# Fitting an antibody Fv to a bacterial YcfA-like protein

The target was a bacterial YcfA-like protein: MAKLVPIAWHDLVEMLRKFGFDGPYTGGKHPYMIKGDLVLTIPNPHRKEISVDLLTRILKQAGITREEWLKKDK

The starting binder was an antibody Fv: VH: DVQLQESGPGLVKPSQSLSLTCSVTGYSIEDNNMHNWIRQFPGNKLEWMGYIISEGHIRYNPSLKNRVSITRDTSKNQFFLKLNSVTAEDTARYYCTRRYQGLKYWGQGTLVTVSA VL: DIVMTQSQKFMSTSVGDRVSITCKASQNVGDMLAWYQQKPGQSPKLLIYSISKRATGVPDRFTGSGSGTDFTLTINNMKSEDLADYFCQQTRNKSFTFGAGTKLELK

Folding the sequences together gives this model.
Amino acid sequence: MAKLVPIAWHDLVEMLRKFGFDGPYTGGKHPYMIKGDLVLTIPNPHRKEISVDLLTRILKQAGITREEWLKKDK
Amino acid sequence: DVQLQESGPGLVKPSQSLSLTCSVTGYSIEDNNMHNWIRQFPGNKLEWMGYIISEGHIRYNPSLKNRVSITRDTSKNQFFLKLNSVTAEDTARYYCTRRYQGLKYWGQGTLVTVSA
Amino acid sequence: DIVMTQSQKFMSTSVGDRVSITCKASQNVGDMLAWYQQKPGQSPKLLIYSISKRATGVPDRFTGSGSGTDFTLTINNMKSEDLADYFCQQTRNKSFTFGAGTKLELK
């Protein structure tokens, strides 16, 4: 059974673009990406690695299932 | 509680510009908030006019490009609509909204009539 | 532009009925579909976002369903306070288009 793994910040951004998100955009305290009217806040780039717990929350907010994510990553 | 309220002139002459203010209470406007302008014509048709997230991230309905601009002043907790070169077809009720899982928050709307 | 079609402009119904309002998109909008209710003299009110998720405070007799291009708002056990206009909206891209609306009326 495939599991989510930690991901580098730049790889998170690239993967989100594959899911149709545009950005990142800067403004305020945190960068964000956008898909239609969905505004997704992401961690600051100085955070080099995104933990599985944080990735899980981001994917939930992005409306991406674990299965969709793992399938696209391959 | 969150409140949005539209204000501005209710009557505008053709070829002039329509300018509206949305005043926000209950939260402070931040650089990842999506604020929108929606209008509703006689006959109830709704049209999205545009949104602002920040000064560097503004999007407009393509049908209104070149006539519409949306700005904000975060120090006054307000955002603004300007529509240039109006005609009678721009007569509508204008709403300001905030997106939060859909357009959750709406002002009460302000009627703008374009007439000579 | 993505056209959102609500083929039923008016629907006659009775208290207690199950009512289904349809909305069809001219292109796939994914799950970027919302439903709004508007009563006379009031601003539109968000009912459903992301096809099927009820906004806070919306009664569970309102359900949303569908996928891609075909969407349905269903009201189970229709009440007199549900007499209103209902609009769908796509927010996938471009003009964030609304349907023309469906008005519920009593028989």

All structures and outcomes here came from computation, not experiment. Binder residues carry H: (heavy) or L: (light) and are numbered sequentially along each chain; target residues have no prefix.

The Fv sat against the target's strands and the G36–D37 loop between them. H:M34, H:R99, L:T91 and L:F96 surrounded D37. In CDR-H2, H:I53 and H:H57 lay against Y32, and H:R59 hydrogen-bonded to Y25. This was the first working design.

## Mutant 1

H:D31G, H:I53N and H:G102R came together. H:D31 had rested on G27 and G28, H:I53 on Y32, and H:G102 had grazed D37.

Against the target, the trio made for a worse predicted binder. The pose shifted, H:G31 lost its contacts, H:N53 only skimmed Y32, and H:R102 brushed K60. Losing hydrophobic packing on Y32 may have contributed.

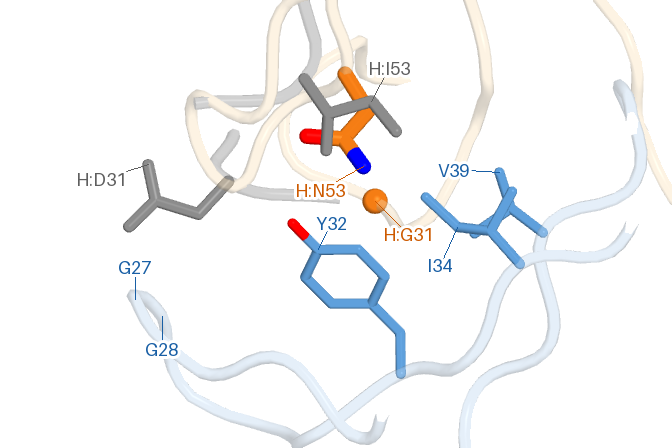
H:I53N and H:D31G near G27, G28, Y32, I34 and V39, with old side chains gray, new ones orange and target residues blue. Dashes in these pictures mark polar contacts in a single prediction; a bond that most other predictions lack is treated as absent in the text.

## Mutant 2

H:R99L was paired with L:F96W. The CDR-H3 arginine had salt-bridged D37, bonded to its backbone and touched L38; the CDR-L3 phenylalanine had covered G36 and D37.

The thing to know about this pair is that it weakened the modelled interaction. Both new residues touched only D37. Leucine cannot pair with a carboxylate, a plausible cost, though the tryptophan may share the blame.

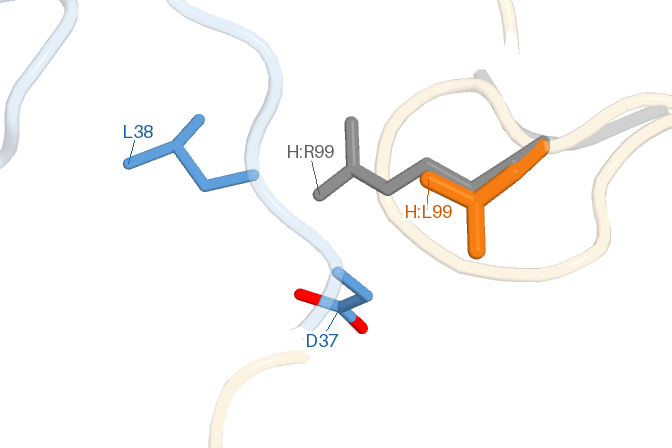
H:R99L with D37 and L38.

## Mutant 3

L:R92P replaced a CDR-L3 arginine that had scarcely reached G36.

The prediction suggested poorer binding. Proline was just as peripheral, while distant CDR-H1 traded G27 and G28 for H30 and Y32. These contacts offered no clear explanation.

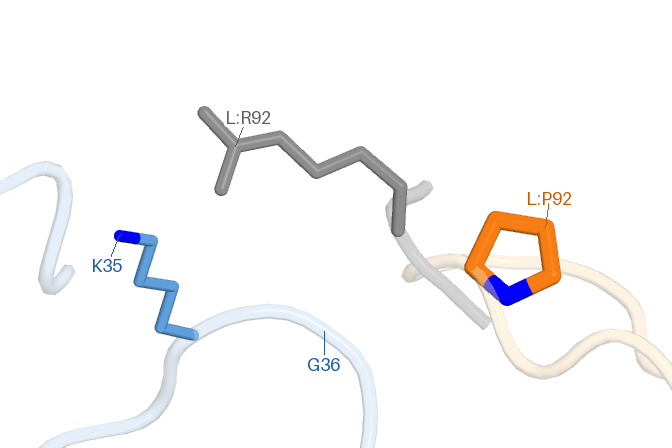
L:R92P with K35 and G36.

## Mutant 4

This combined H:N32Y, H:Y51W and H:S54N. H:N32 had hydrogen-bonded to T41, H:Y51 had brushed I34 and G36, and H:S54 had grazed Y32.

The variant's predicted affinity sank below the working design's. H:Y32 reached G28, H30 and Y32, H:N54 bonded to Y32, and H:W51 remained marginal. These gains apparently failed to offset losing the T41 bond and H:D31's contacts.

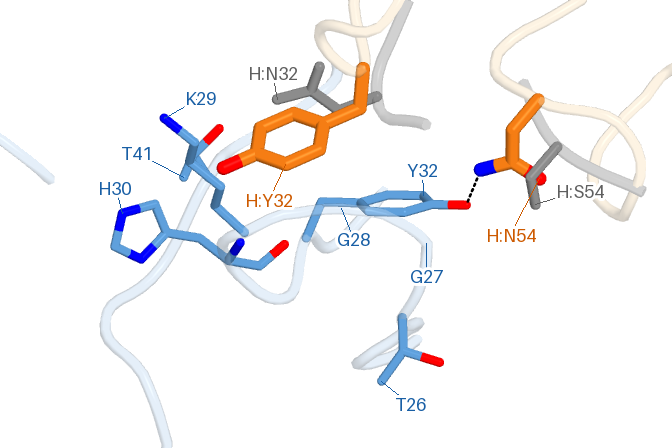
H:N32Y and H:S54N with T26 through H30, Y32 and T41.

## Mutant 5

H:N32L and H:R99H replaced the T41 hydrogen-bond partner and the arginine paired with D37.

What they produced was tighter predicted binding, and both entered the working design. H:L32 lay against Y32, V39 and T41, while H:H99 kept the backbone bond to D37. In a shifted pose, H:K104 salt-bridged D37 and H:Q101 met Q61. Leucine plausibly suited the largely nonpolar strand face, but its effect was not isolated.

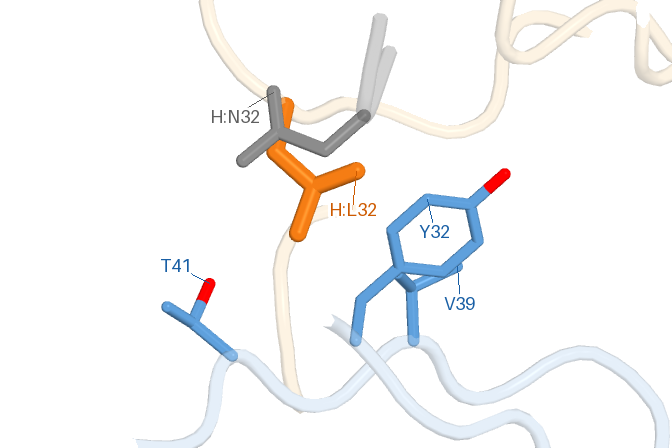
H:N32L with Y32, V39 and T41.

## Mutant 6

Next came H:M34S, H:Q101Y and L:M32G. H:M34 had touched D37 and V39, H:Q101 the helix residue Q61, and L:M32, in this pose, K35.

Under these substitutions, the modelled interface became stronger, and all were carried forward. H:S34 bonded to the D37 backbone, and L:G32 made no lasting contact. H:Y101 spread across L38, L40 and Q61 and bonded to the V39 backbone. An aromatic ring over two leucines probably helped, though the credit belongs to the set.

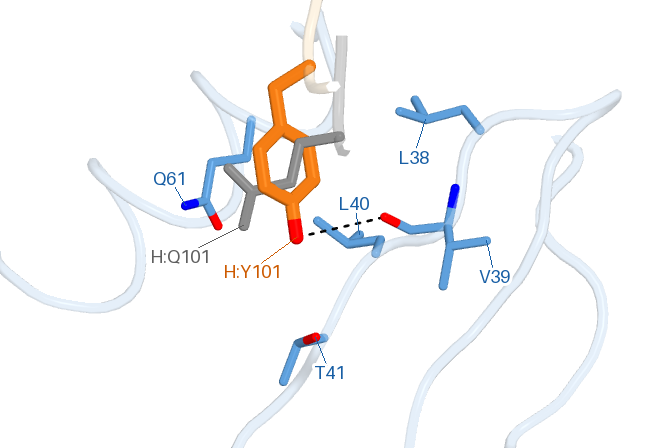
H:Q101Y with L38, V39, L40, T41 and Q61.

## Mutant 7

H:N33D changed a CDR-H1 asparagine at the fringe of V39.

It made for a far worse predicted binder. The aspartate stayed peripheral, but H:S34 lost its packing on D37, and H:H99 and H:Y101 lost L38. A negative charge may be poorly tolerated so near the residues holding acidic D37.

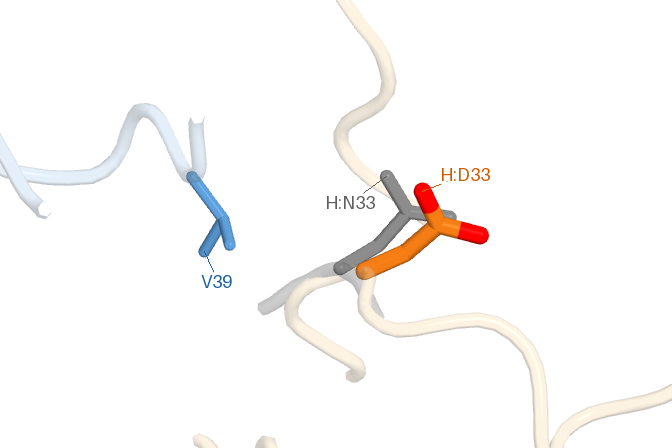
H:N33D with V39.

## Mutant 8

H:L32I accompanied L:T91S. By now H:L32 rested only on Y32, and L:T91 just brushed G36.

The pair weakened the computed interaction. Both replacements kept those contacts, but H:S34's packing on D37 and H:Y101's bond to V39 disappeared. Altered side-chain shapes may have nudged the neighbouring loops.

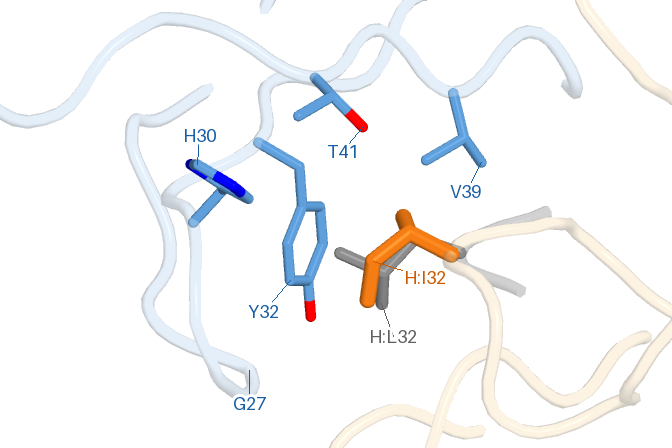
H:L32I with G27, H30, Y32, V39 and T41.

## Mutant 9

H:N36R replaced an asparagine at the base of CDR-H1 that had hardly touched D37.

The prediction suggested much poorer binding. Arginine did salt-bridge D37 and bond to its backbone, but H:S34, H:Y51 and H:H99 each lost an interaction with that aspartate. The long side chain probably crowded an already occupied site.

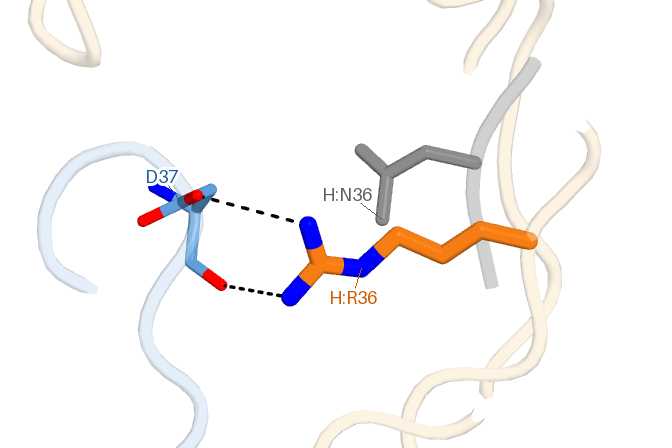
H:N36R with D37.

## Mutant 10

H:S34M, H:I53R and H:H99L were combined. H:S34 and H:H99 had both hydrogen-bonded to D37, and H:I53 had nestled among Y32, I34 and V39.

Predicted affinity fell far below the working design's. No reliable pose emerged, so new contacts could not be read. Removing polar partners from D37 while charging a hydrophobic patch was a plausible cause.

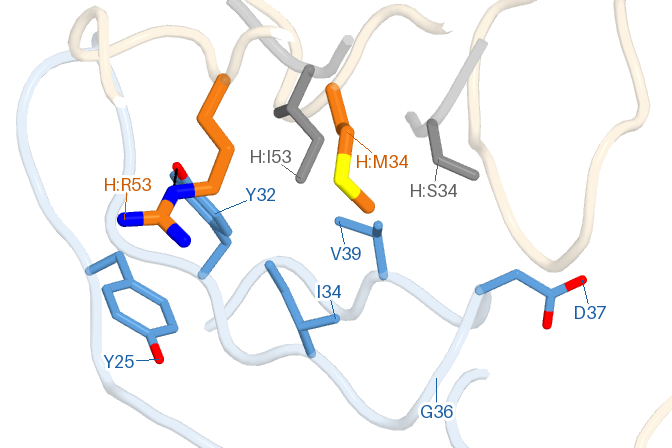
H:I53R and H:S34M with Y25, Y32, I34, G36, D37 and V39.

## Mutant 11

H:L32M exchanged the leucine resting on Y32.

Predicted binding was essentially unaltered, and the working design kept leucine. Methionine also lay against Y32, suggesting that either nonpolar side chain could serve.

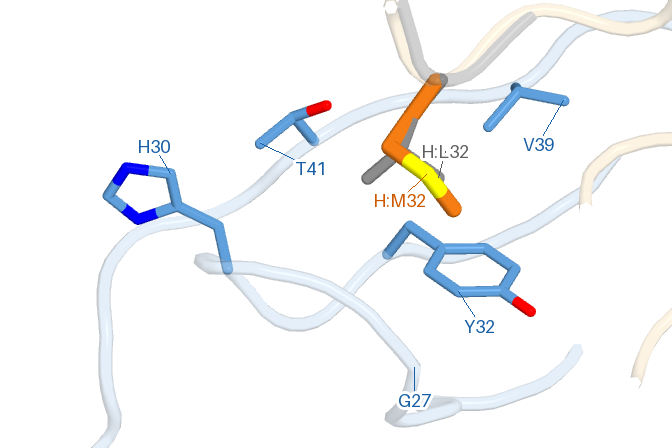
H:L32M with G27, H30, Y32, V39 and T41.

## Mutant 12

This joined H:N36D, L:Y49F and L:F96M. H:N36 had grazed D37, framework residue L:Y49 had grazed G63, and L:F96 had covered G36 and D37.

The modelled interface became much weaker. H:D36 put a negative charge beside D37, L:M96 lost G36, and L:F49 stayed marginal. Repulsion was a likely contributor, though untested alone.

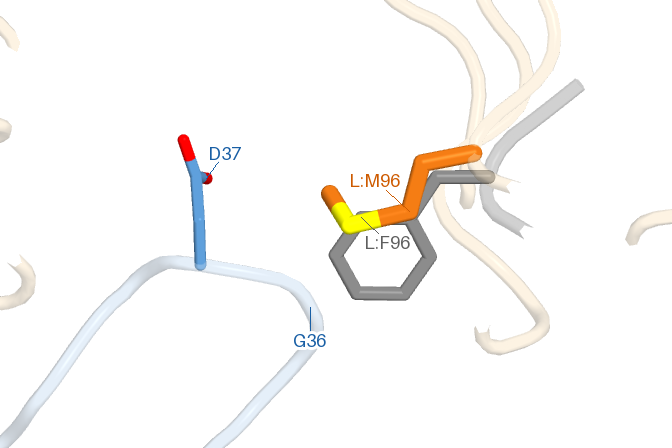
L:F96M with G36 and D37.

## Mutant 13

H:H99R restored the original arginine where histidine had hydrogen-bonded to D37 and touched D37 and L38.

This made for a better predicted binder and became the working design. Arginine kept the packing and added a salt bridge to D37, although H:Y101 lost its bond to V39. A full positive charge evidently suited the aspartate, which suggests that mutant 5 had gained despite its histidine.

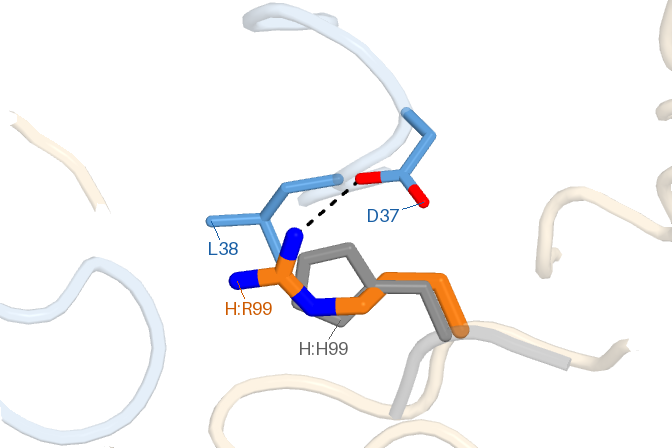
H:H99R with D37 and L38.

## Mutant 14

H:N33S, H:S54N and L:G32N came together. H:N33 had skimmed V39, H:S54 had skimmed Y32, and L:G32 had lacked a lasting partner.

They greatly weakened the computed interaction. H:S33 stayed peripheral, L:N32 brushed K35, and H:N54 again bonded to Y32. However, H:I53 lost Y32 and H:R59 lost Y25, so the new bond may have come at its neighbours' expense.

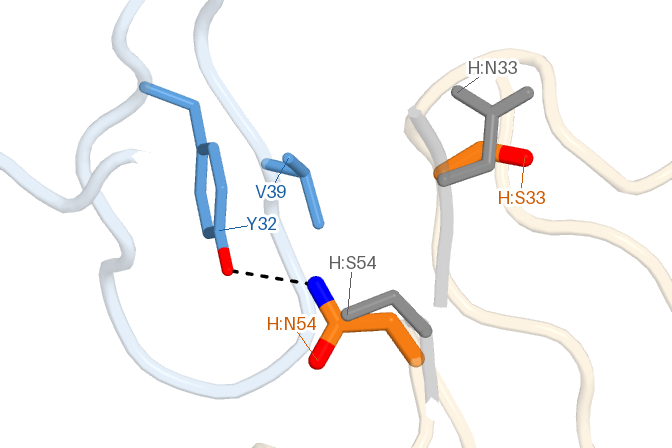
H:S54N and H:N33S with Y32 and V39.

## Mutant 15

H:G56R replaced a CDR-H2 glycine with no persistent target contact.

The prediction suggested far poorer binding. Arginine found no partner either, yet H:R59 lost Y25, H:Y101 lost L38, and H:S34 lost its packing on D37. The loop may need glycine's backbone freedom to hold its shape.

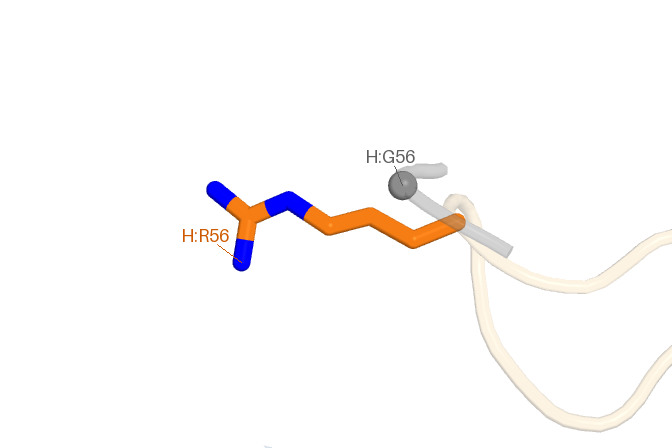
H:G56R, with no target residue close enough to draw.

## The resulting design

Mutant 13 was the best overall: VH: DVQLQESGPGLVKPSQSLSLTCSVTGYSIEDLNSHNWIRQFPGNKLEWMGYIISEGHIRYNPSLKNRVSITRDTSKNQFFLKLNSVTAEDTARYYCTRRYYGLKYWGQGTLVTVSA VL: DIVMTQSQKFMSTSVGDRVSITCKASQNVGDGLAWYQQKPGQSPKLLIYSISKRATGVPDRFTGSGSGTDFTLTINNMKSEDLADYFCQQTRNKSFTFGAGTKLELK

It differed from the start by H:N32L, H:M34S, H:Q101Y and L:M32G. Its interface was confidently modelled, and its predicted binding was far better.

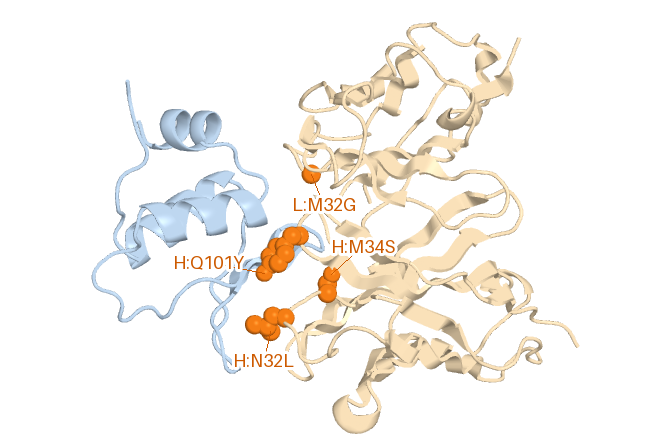
The final complex, with target pale blue, binder pale orange and side chains differing from the start as orange spheres.

## What this target wants

The predictions favored an interface built around D37: positive charges at H:R99 and H:K104, a small hydrogen-bonding residue at H:S34, and aromatic cover from H:Y51 and L:F96.

On the strands, they favored leucine or methionine at H:32, hydrophobic H:I53 against Y32, I34 and V39, and aromatic H:Y101 over L38 and L40. H:H57 and H:R59 held Y32 and Y25, while salt bridges from L:D31 to K35 and L:K53 to E68 lined the rim.

They disfavored aspartate at H:33, arginine at H:36 or H:56, proline at L:92, and combinations that put acid beside D37 or polar residues at H:53. Above all, they favored preserving the network around D37 over adding a contact that displaced it.